User: The target is UPF0213 protein C7433_102344: MSQHWQLYLIKTAAGLLYTGITTDVTRRLAQHECGRGARALRGKGPLALVYACAAGDRAQASRLEYQVKQLPRQRKLQLVAEQPQSLETWLSAVR

The starting nanobody, numbered sequentially along its chain, is: QLQLVESGGGLVQAGGSMRLSCAASGSIIPYRMGWHRQAPGKQRELVAAIMGGLATYDDSVKGRFTISRDNTKNTVYLQMNSLKVEDTAVYYCARSWSKLYYFDYWGQGTQVTVSS

This is the structural model for those sequences.
Amino acid sequence: MSQHWQLYLIKTAAGLLYTGITTDVTRRLAQHECGRGARALRGKGPLALVYACAAGDRAQASRLEYQVKQLPRQRKLQLVAEQPQSLETWLSAVR
Amino acid sequence: QLQLVESGGGLVQAGGSMRLSCAASGSIIPYRMGWHRQAPGKQRELVAAIMGGLATYDDSVKGRFTISRDNTKNTVYLQMNSLKVEDTAVYYCARSWSKLYYFDYWGQGTQVTVSS
């Protein structure tokens, strides 16, 4: 089934926000923590998962990832604080 | 000190429904919240968890149980439908820290008993 992608945000020890997509947030976070994930997160621990949502198929998840990555830091912090159930709806309202 | 207090448990006939509540004494944002259960003689197992717009479930409860949260009330819910005798357990509310399998705060539990 191709509709099982998830979007997530991780906060590093330094407070930087990393956006990613995966089919399994639990496994992906473990990979990041042990250094087998994104190079940008190596040595940046401890890592904290601060948001996650269902993101549909890979194409949809990729579009959402791009949109979230383009957000200014203030808006990413707002996303984390509000914890929206629907990321698409939330992104449409943040203008 | 964060406190988690479960309520809503009790006796219900198989096929019935029940809603559990977990009230937190502090903010549950941005933490992952979960429901676990422990049947007599068995290990505690994760039943459902929620963060943001992502809810995950153990295969044994998919389609029957729904986890939800109300961030304004710092409350997490577990709606349990189509209950089976094997769902009988003490149900615990828990808060995750940074690792998805590690929960650092636990409630006292509420008994759910499903009779045939």

All structures and outcomes here are computed predictions, unverified by measurement.

Quick sanity check on binder mutation Gly53Asn: gain, loss, or wash?

Advisor: A large predicted loss against the starting design, which remains our reference. Gly53 in CDR2 forms backbone hydrogen bonds with target Ala52 and Ala54. With asparagine, no reliable binding pose emerges, perhaps because such closely paired backbones leave no room for a side chain.

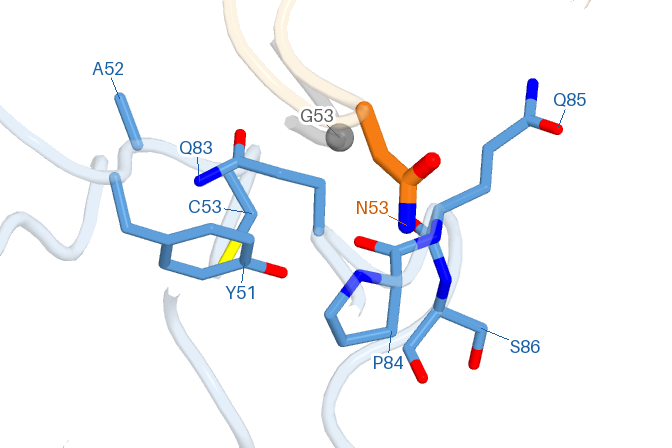
Gly53Asn overlaid on the reference pose, with the old residue gray, the new one orange and target residues, including Ala52 and Gln85, blue. The close-ups each come from a single predicted structure, whose polar contacts are dashed; the text follows the consensus of the predictions, so the two can differ.

User: Would the Gly53Leu mutant be a stronger or a weaker candidate for binding?

Advisor: Far weaker, the prediction suggests. The binder no longer settles convincingly on the target. Leucine offers hydrophobic surface, but its bulk probably obstructs the backbone pairing that glycine allows.

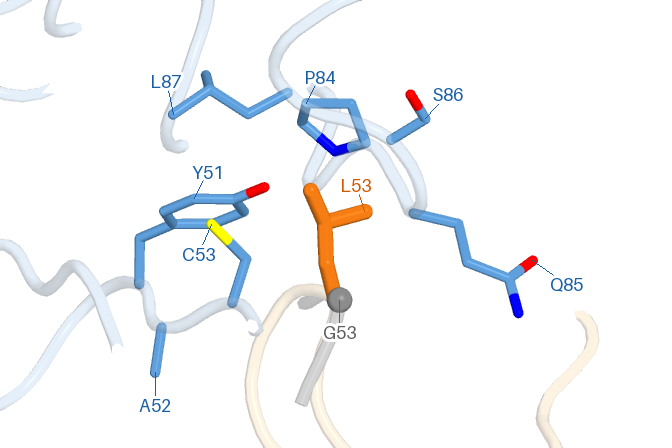
Gly53Leu overlaid on the reference pose, near target Ala52, Cys53 and Gln85.

User: Say whether Gly52Leu raises binding.

Advisor: It doesn't; it sharply lowers predicted binding. The backbone of Gly52 in CDR2 hydrogen-bonds to target Gln83, whereas the mutant cannot be placed with confidence. Leucine may crowd this spot or restrict the loop's turn.

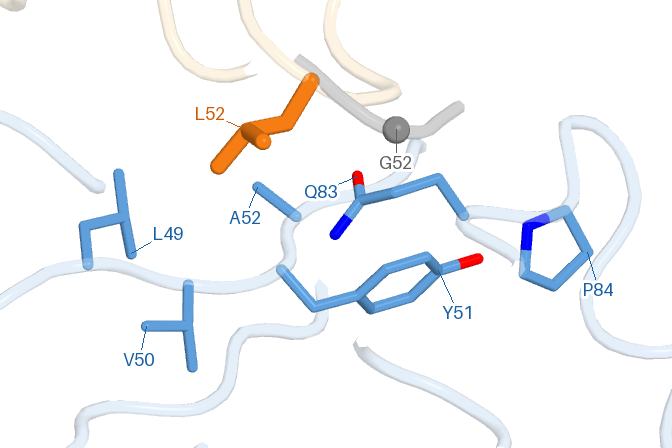
Gly52Leu beside target Val50, Tyr51 and Gln83.

User: Does Gly53Val make this binder stickier?

Advisor: No, it is predicted to be much less sticky. Glycine's pairing with target Ala52 and Ala54 gives way to an uncertain pose. Valine branches right beside the backbone, which likely holds the chains apart.

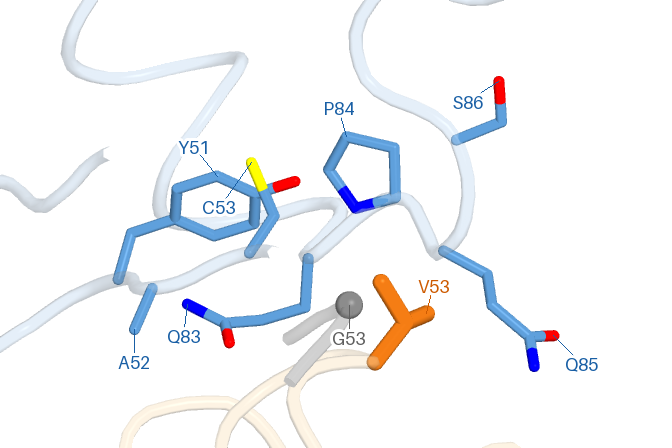
Gly53Val superimposed on the reference pose, near target Ala52, Cys53 and Pro84.

User: Quick check on Leu54Tyr: gain, loss, or wash?

Advisor: A heavy computed loss. Leu54 in CDR2 rests against target Gln6, Ala52 and Cys53 and pairs its backbone with that alanine. The mutant has no dependable pose, suggesting that the long, rigid aromatic side chain fits poorly.

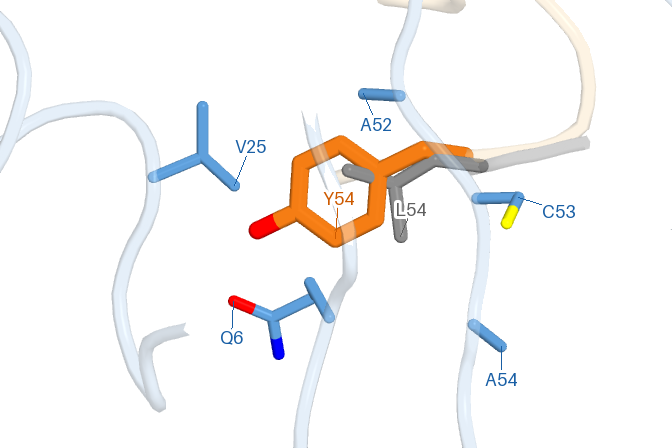
Leu54Tyr with target Gln6, Ala52 and Cys53.

User: Would Ser98Asn be a stronger or a weaker candidate?

Advisor: Neither; its predicted binding is about equivalent, so serine stays. Ser98 in CDR3 grazes target Leu29, Leu47, Ala48 and Leu49, while asparagine brushes only Leu47 and Ala48. Such light contacts probably contribute little.

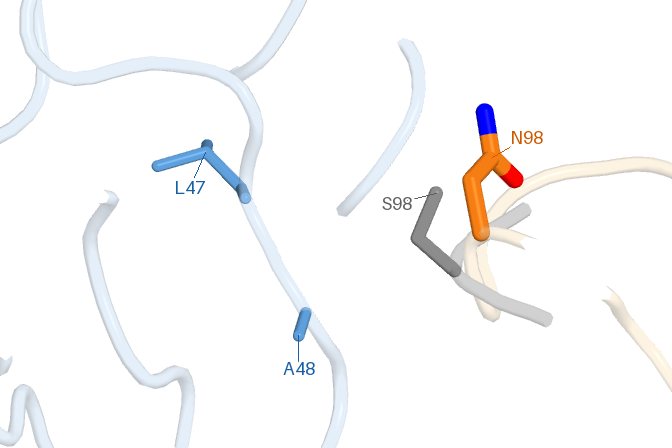
Ser98Asn beside target Leu47 and Ala48.

User: Say whether Pro30Leu raises binding.

Advisor: It doesn't; modelled binding falls steeply. Pro30 in CDR1 sits against target Val50, and leucine leaves the binder without a clear placement. Proline's compact ring may both fit this surface and hold the loop in shape.

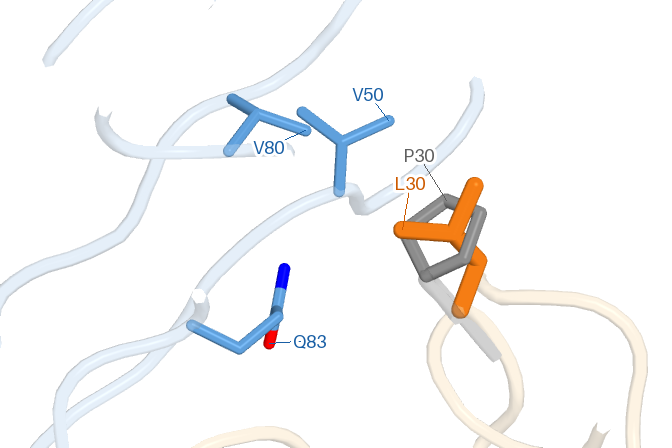
Pro30Leu with target Val50, Val80 and Gln83.

User: Does Met51Trp make the binder stickier?

Advisor: No, far less sticky in the prediction. Met51 in CDR2 lies along target Leu49, Val50, Tyr51 and Ala52. Tryptophan yields no trustworthy complex, plausibly because its broad rings cannot fit where flexible methionine does.

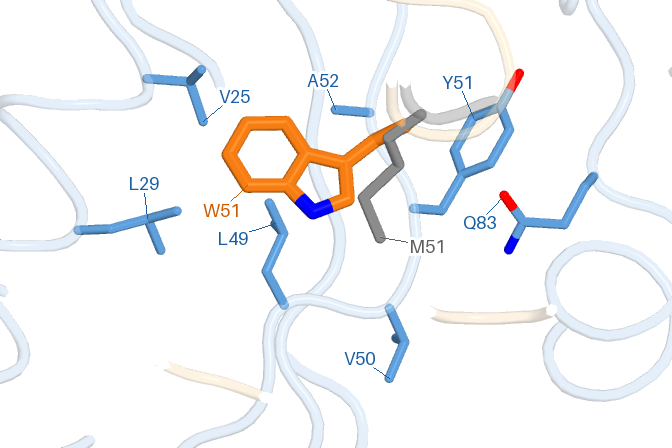
Met51Trp alongside target Leu49 through Ala52.

User: Sanity check on Gly53Ala: gain, loss, or wash?

Advisor: A large predicted loss. Adding just a methyl group where glycine pairs with target Ala52 and Ala54 makes the pose unreliable. This position seems to need glycine's minimal size or its unusual backbone freedom.

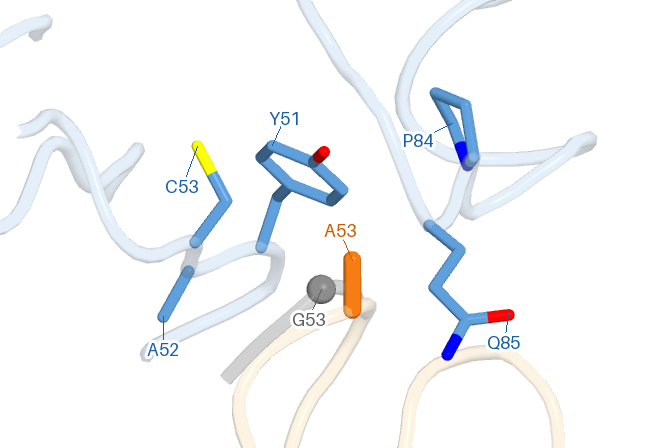
Gly53Ala overlaid on the reference pose, near target Ala52, Pro84 and Gln85.

User: Would Met51Leu be a stronger or a weaker candidate?

Advisor: Stronger, by the prediction, and it becomes the reference. Leucine keeps the packing against target Leu49, Val50 and Tyr51 but gives up Ala52, and binder Gly53 loses its hydrogen bond to target Ala54. Those losses don't explain the gain; possibly the less flexible leucine is easier to fix in place.

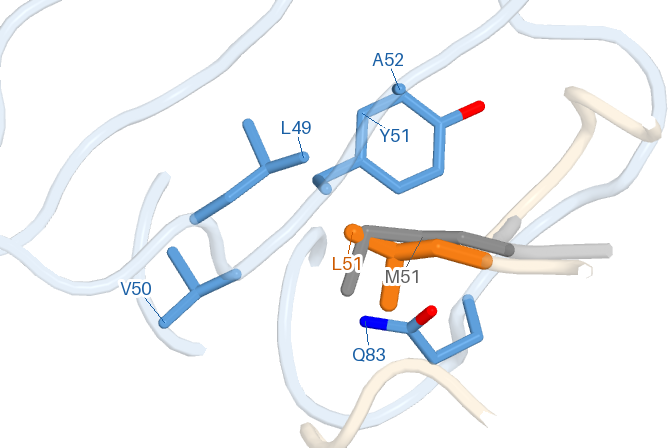
Met51Leu alongside target Leu49 through Ala52.

User: Say whether Lys99Arg raises binding.

Advisor: It doesn't; expected binding is essentially flat, and the reference stands. Lys99 in CDR3 only skims target Glu33 and Leu47. Arginine keeps the positive charge but finds no lasting contact, so little seems to be at stake.

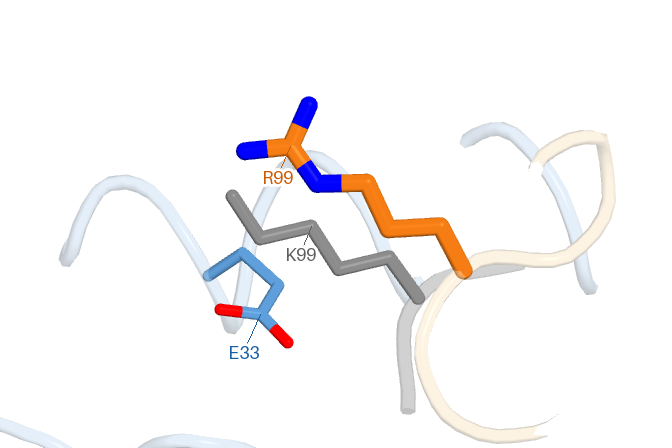
Lys99Arg with target Glu33.

User: Does Leu54Val make the binder stickier?

Advisor: No, it is modelled as much less sticky. Leucine's fit against target Gln6, Ala52 and Cys53 gives way to an unresolved pose. Valine is also hydrophobic, but may be too short or branch too near the paired backbone.

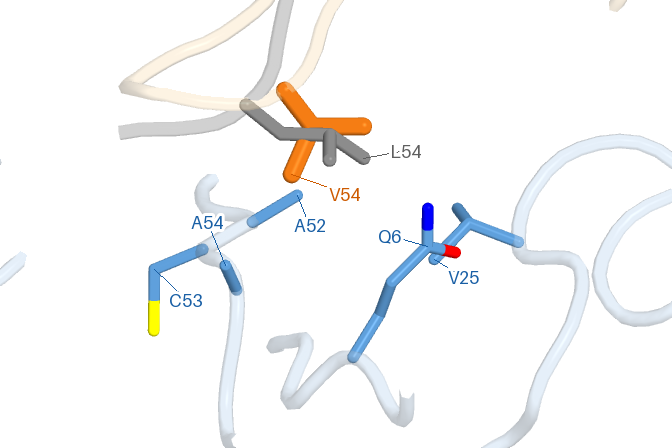
Leu54Val with target Gln6, Ala52 and Cys53.

User: Quick check on Arg32Gly: gain, loss, or wash?

Advisor: A predicted wash, so it isn't kept. Neither residue at this CDR1 position touches the target consistently. Elsewhere, binder Ser98 gains a backbone hydrogen bond with target Leu49, and binder Lys99 a salt bridge with target Glu33. However, binder Leu100 loses its packing against target Val25, Thr26 and Leu29, which may cancel the benefit.

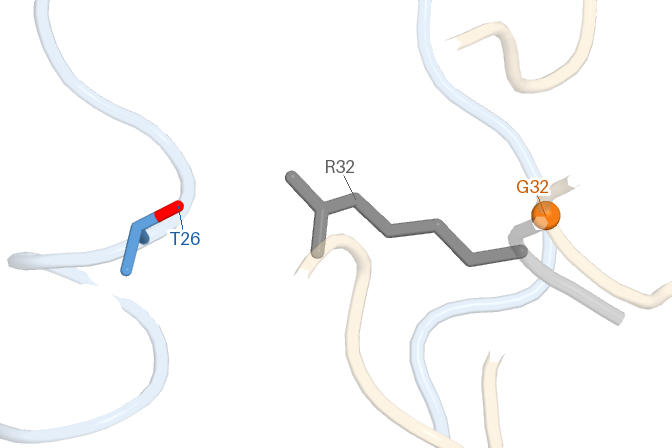
Arg32Gly with target Thr26.

User: Would Lys99Tyr be a stronger or a weaker candidate?

Advisor: Neither; it computes as roughly equivalent, leaving the reference unchanged. Where lysine makes glancing contacts, tyrosine nestles against target Val25, Thr26 and Leu49. But binder Leu100 lets go of that valine and leucine, and binder Tyr101 of that threonine. The ring seems merely to take over its neighbours' work.

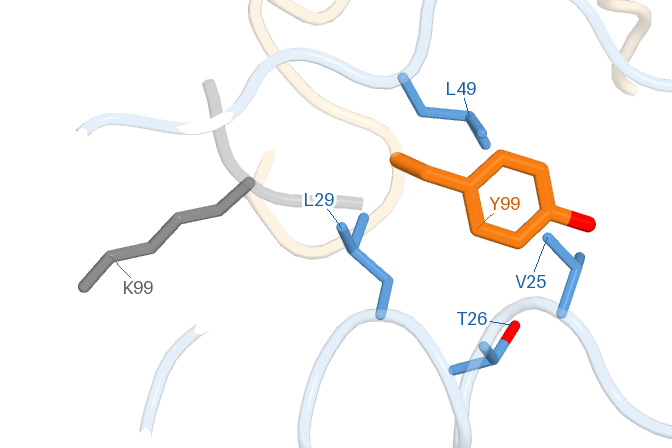
Lys99Tyr near target Val25, Thr26 and Leu49, with the reference overlaid on the mutant's pose.

User: Say whether Lys99Gly raises binding.

Advisor: It does in the prediction, and this mutant becomes the reference. Glycine trades lysine's faint contacts for a light touch on target Leu49. Binder Ser98 gains a backbone hydrogen bond with that leucine, and binder Arg32 hydrogen-bonds to target Thr26, although binder Leu100 loses its packing against target Val25 and Leu49. Glycine's flexibility may help CDR3 align with the target backbone.

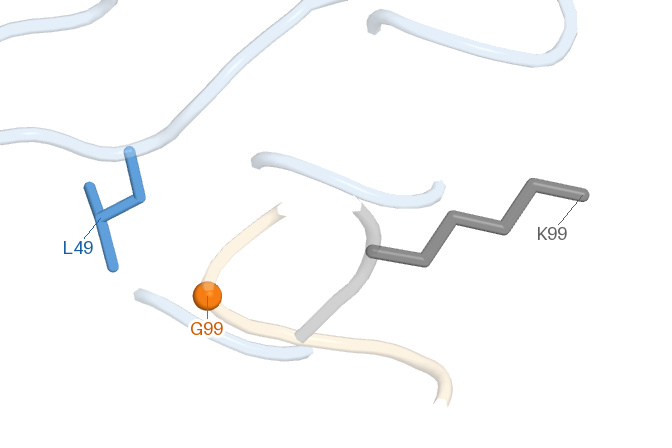
Lys99Gly near target Leu49, with the reference overlaid on the mutant's pose.

User: Does Arg32Pro make the binder stickier?

Advisor: Yes, stickier as modelled, so the reference takes it on. Arginine's hydrogen bond to target Thr26 goes, and proline only brushes target Leu49. Binder Gly53 regains its backbone bond with target Ala54, and binder Ser98 hydrogen-bonds to the backbone of target Leu47, while binder Leu100 stops packing against target Leu29. Since glycine here is neutral in an earlier reference, proline's rigidity may matter more than removing arginine.

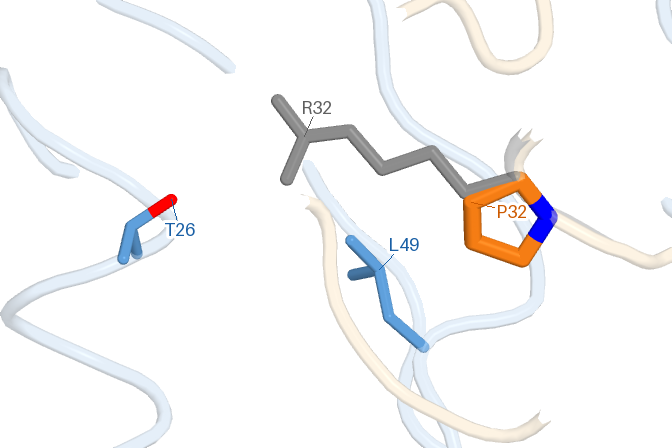
Arg32Pro with target Thr26 and Leu49.

User: Sanity check on Gly53Ser: gain, loss, or wash?

Advisor: A large computed loss. Serine keeps the backbone bond with target Ala52 and leans on target Gln85, but loses the bond with target Ala54. New packing of binder Leu54 against target Val25, and binder Tyr101 against target Thr26, apparently cannot make up for disturbed pairing.

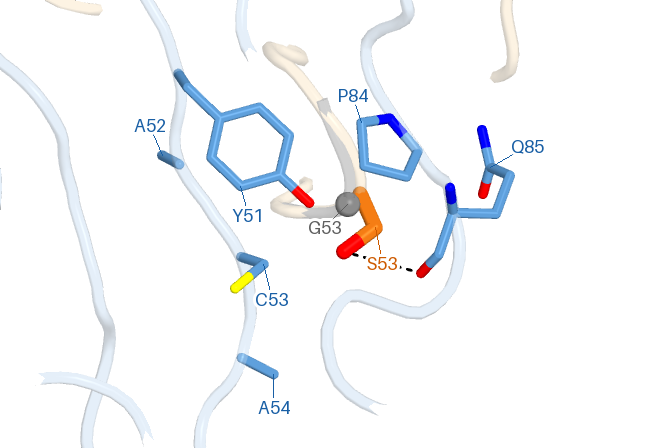
Gly53Ser with target Ala52, Ala54 and Gln85.

User: Would Leu54Ile be a stronger or a weaker candidate?

Advisor: Much weaker, the prediction suggests. Isoleucine still touches target Gln6, Ala52 and Cys53, but loses the backbone bond with that alanine. The backbone bonds from binder Gly53 and Ser98 to target Ala54 and Leu49 also go, as does binder Ile29's packing against target Gln83, though binder Tyr101 gains contact with target Thr26. Branching beside the backbone, as in valine, may distort the pairing.

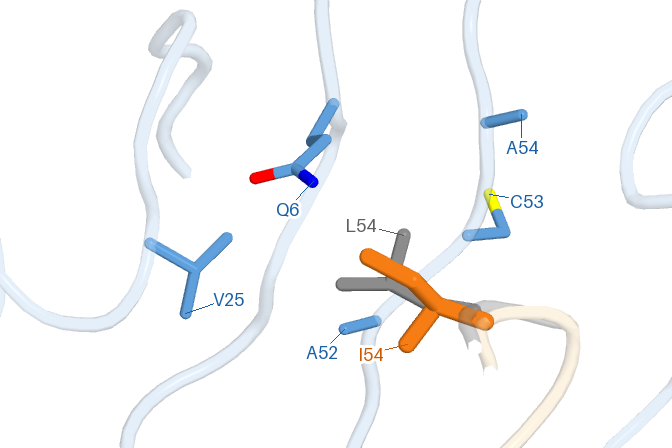
Leu54Ile with target Gln6, Ala52, Cys53 and Ala54.

User: Say whether Gly53Leu raises binding in the current reference.

Advisor: It doesn't; predicted binding again drops sharply. Glycine's pairing with target Ala52 and Ala54 is replaced by no credible pose, so the mutations carried forward seem to create no extra room here.

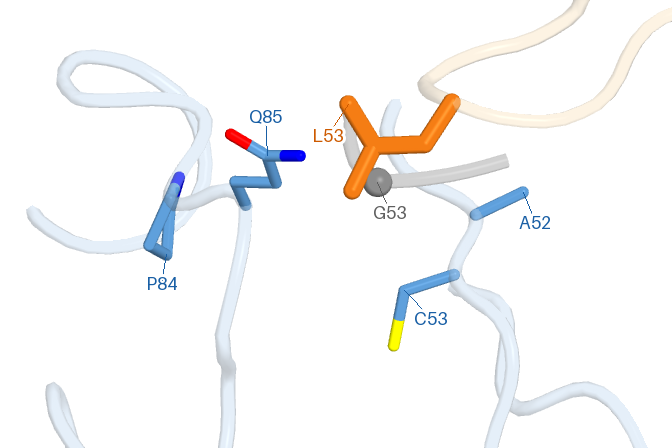
Gly53Leu near target Ala52, Cys53, Pro84 and Gln85.

User: Which design comes out best overall?

Advisor: Met51Leu+Lys99Gly+Arg32Pro, which has a confidently modelled interface and is predicted to bind far better than the start: QLQLVESGGGLVQAGGSMRLSCAASGSIIPYPMGWHRQAPGKQRELVAAILGGLATYDDSVKGRFTISRDNTKNTVYLQMNSLKVEDTAVYYCARSWSGLYYFDYWGQGTQVTVSS

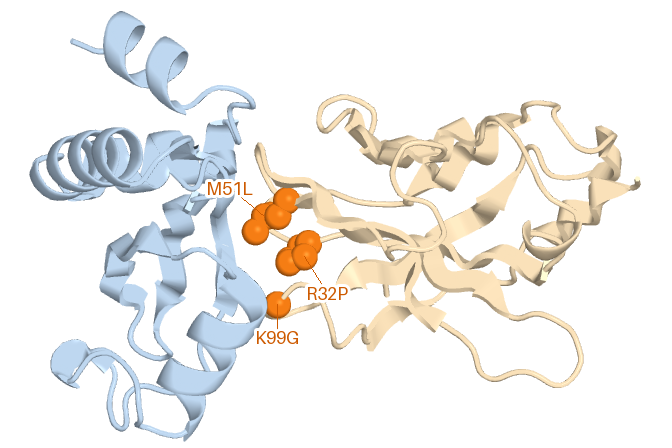
The final complex, with the target pale blue, the binder pale orange and Met51Leu+Lys99Gly+Arg32Pro marked by orange spheres.

User: What does this target want from a binder?

Advisor: The predictions favor close backbone pairing flanked by modest hydrophobic side chains. In CDR2, Gly53 and Leu54 pair with the target backbone around Ala52 and Ala54, Gly52 bonds to target Gln83, and Leu51 covers target Leu49 through Tyr51. In CDR1, Ile29 meets target Ala81 and Gln83, and Pro30 meets target Val50 and Val80. In CDR3, Ser98 bonds to the backbone of target Leu47 and Leu49, and Leu100 rests against the latter. Binder Pro32 and Gly99 probably help by shaping their loops.

On the binder, the predictions argue against replacing Gly53, putting leucine at 30 or 52, using tryptophan at 51, or exchanging Leu54 even for valine or isoleucine. They favor preserving the backbone hydrogen bonds over simply adding side-chain contact.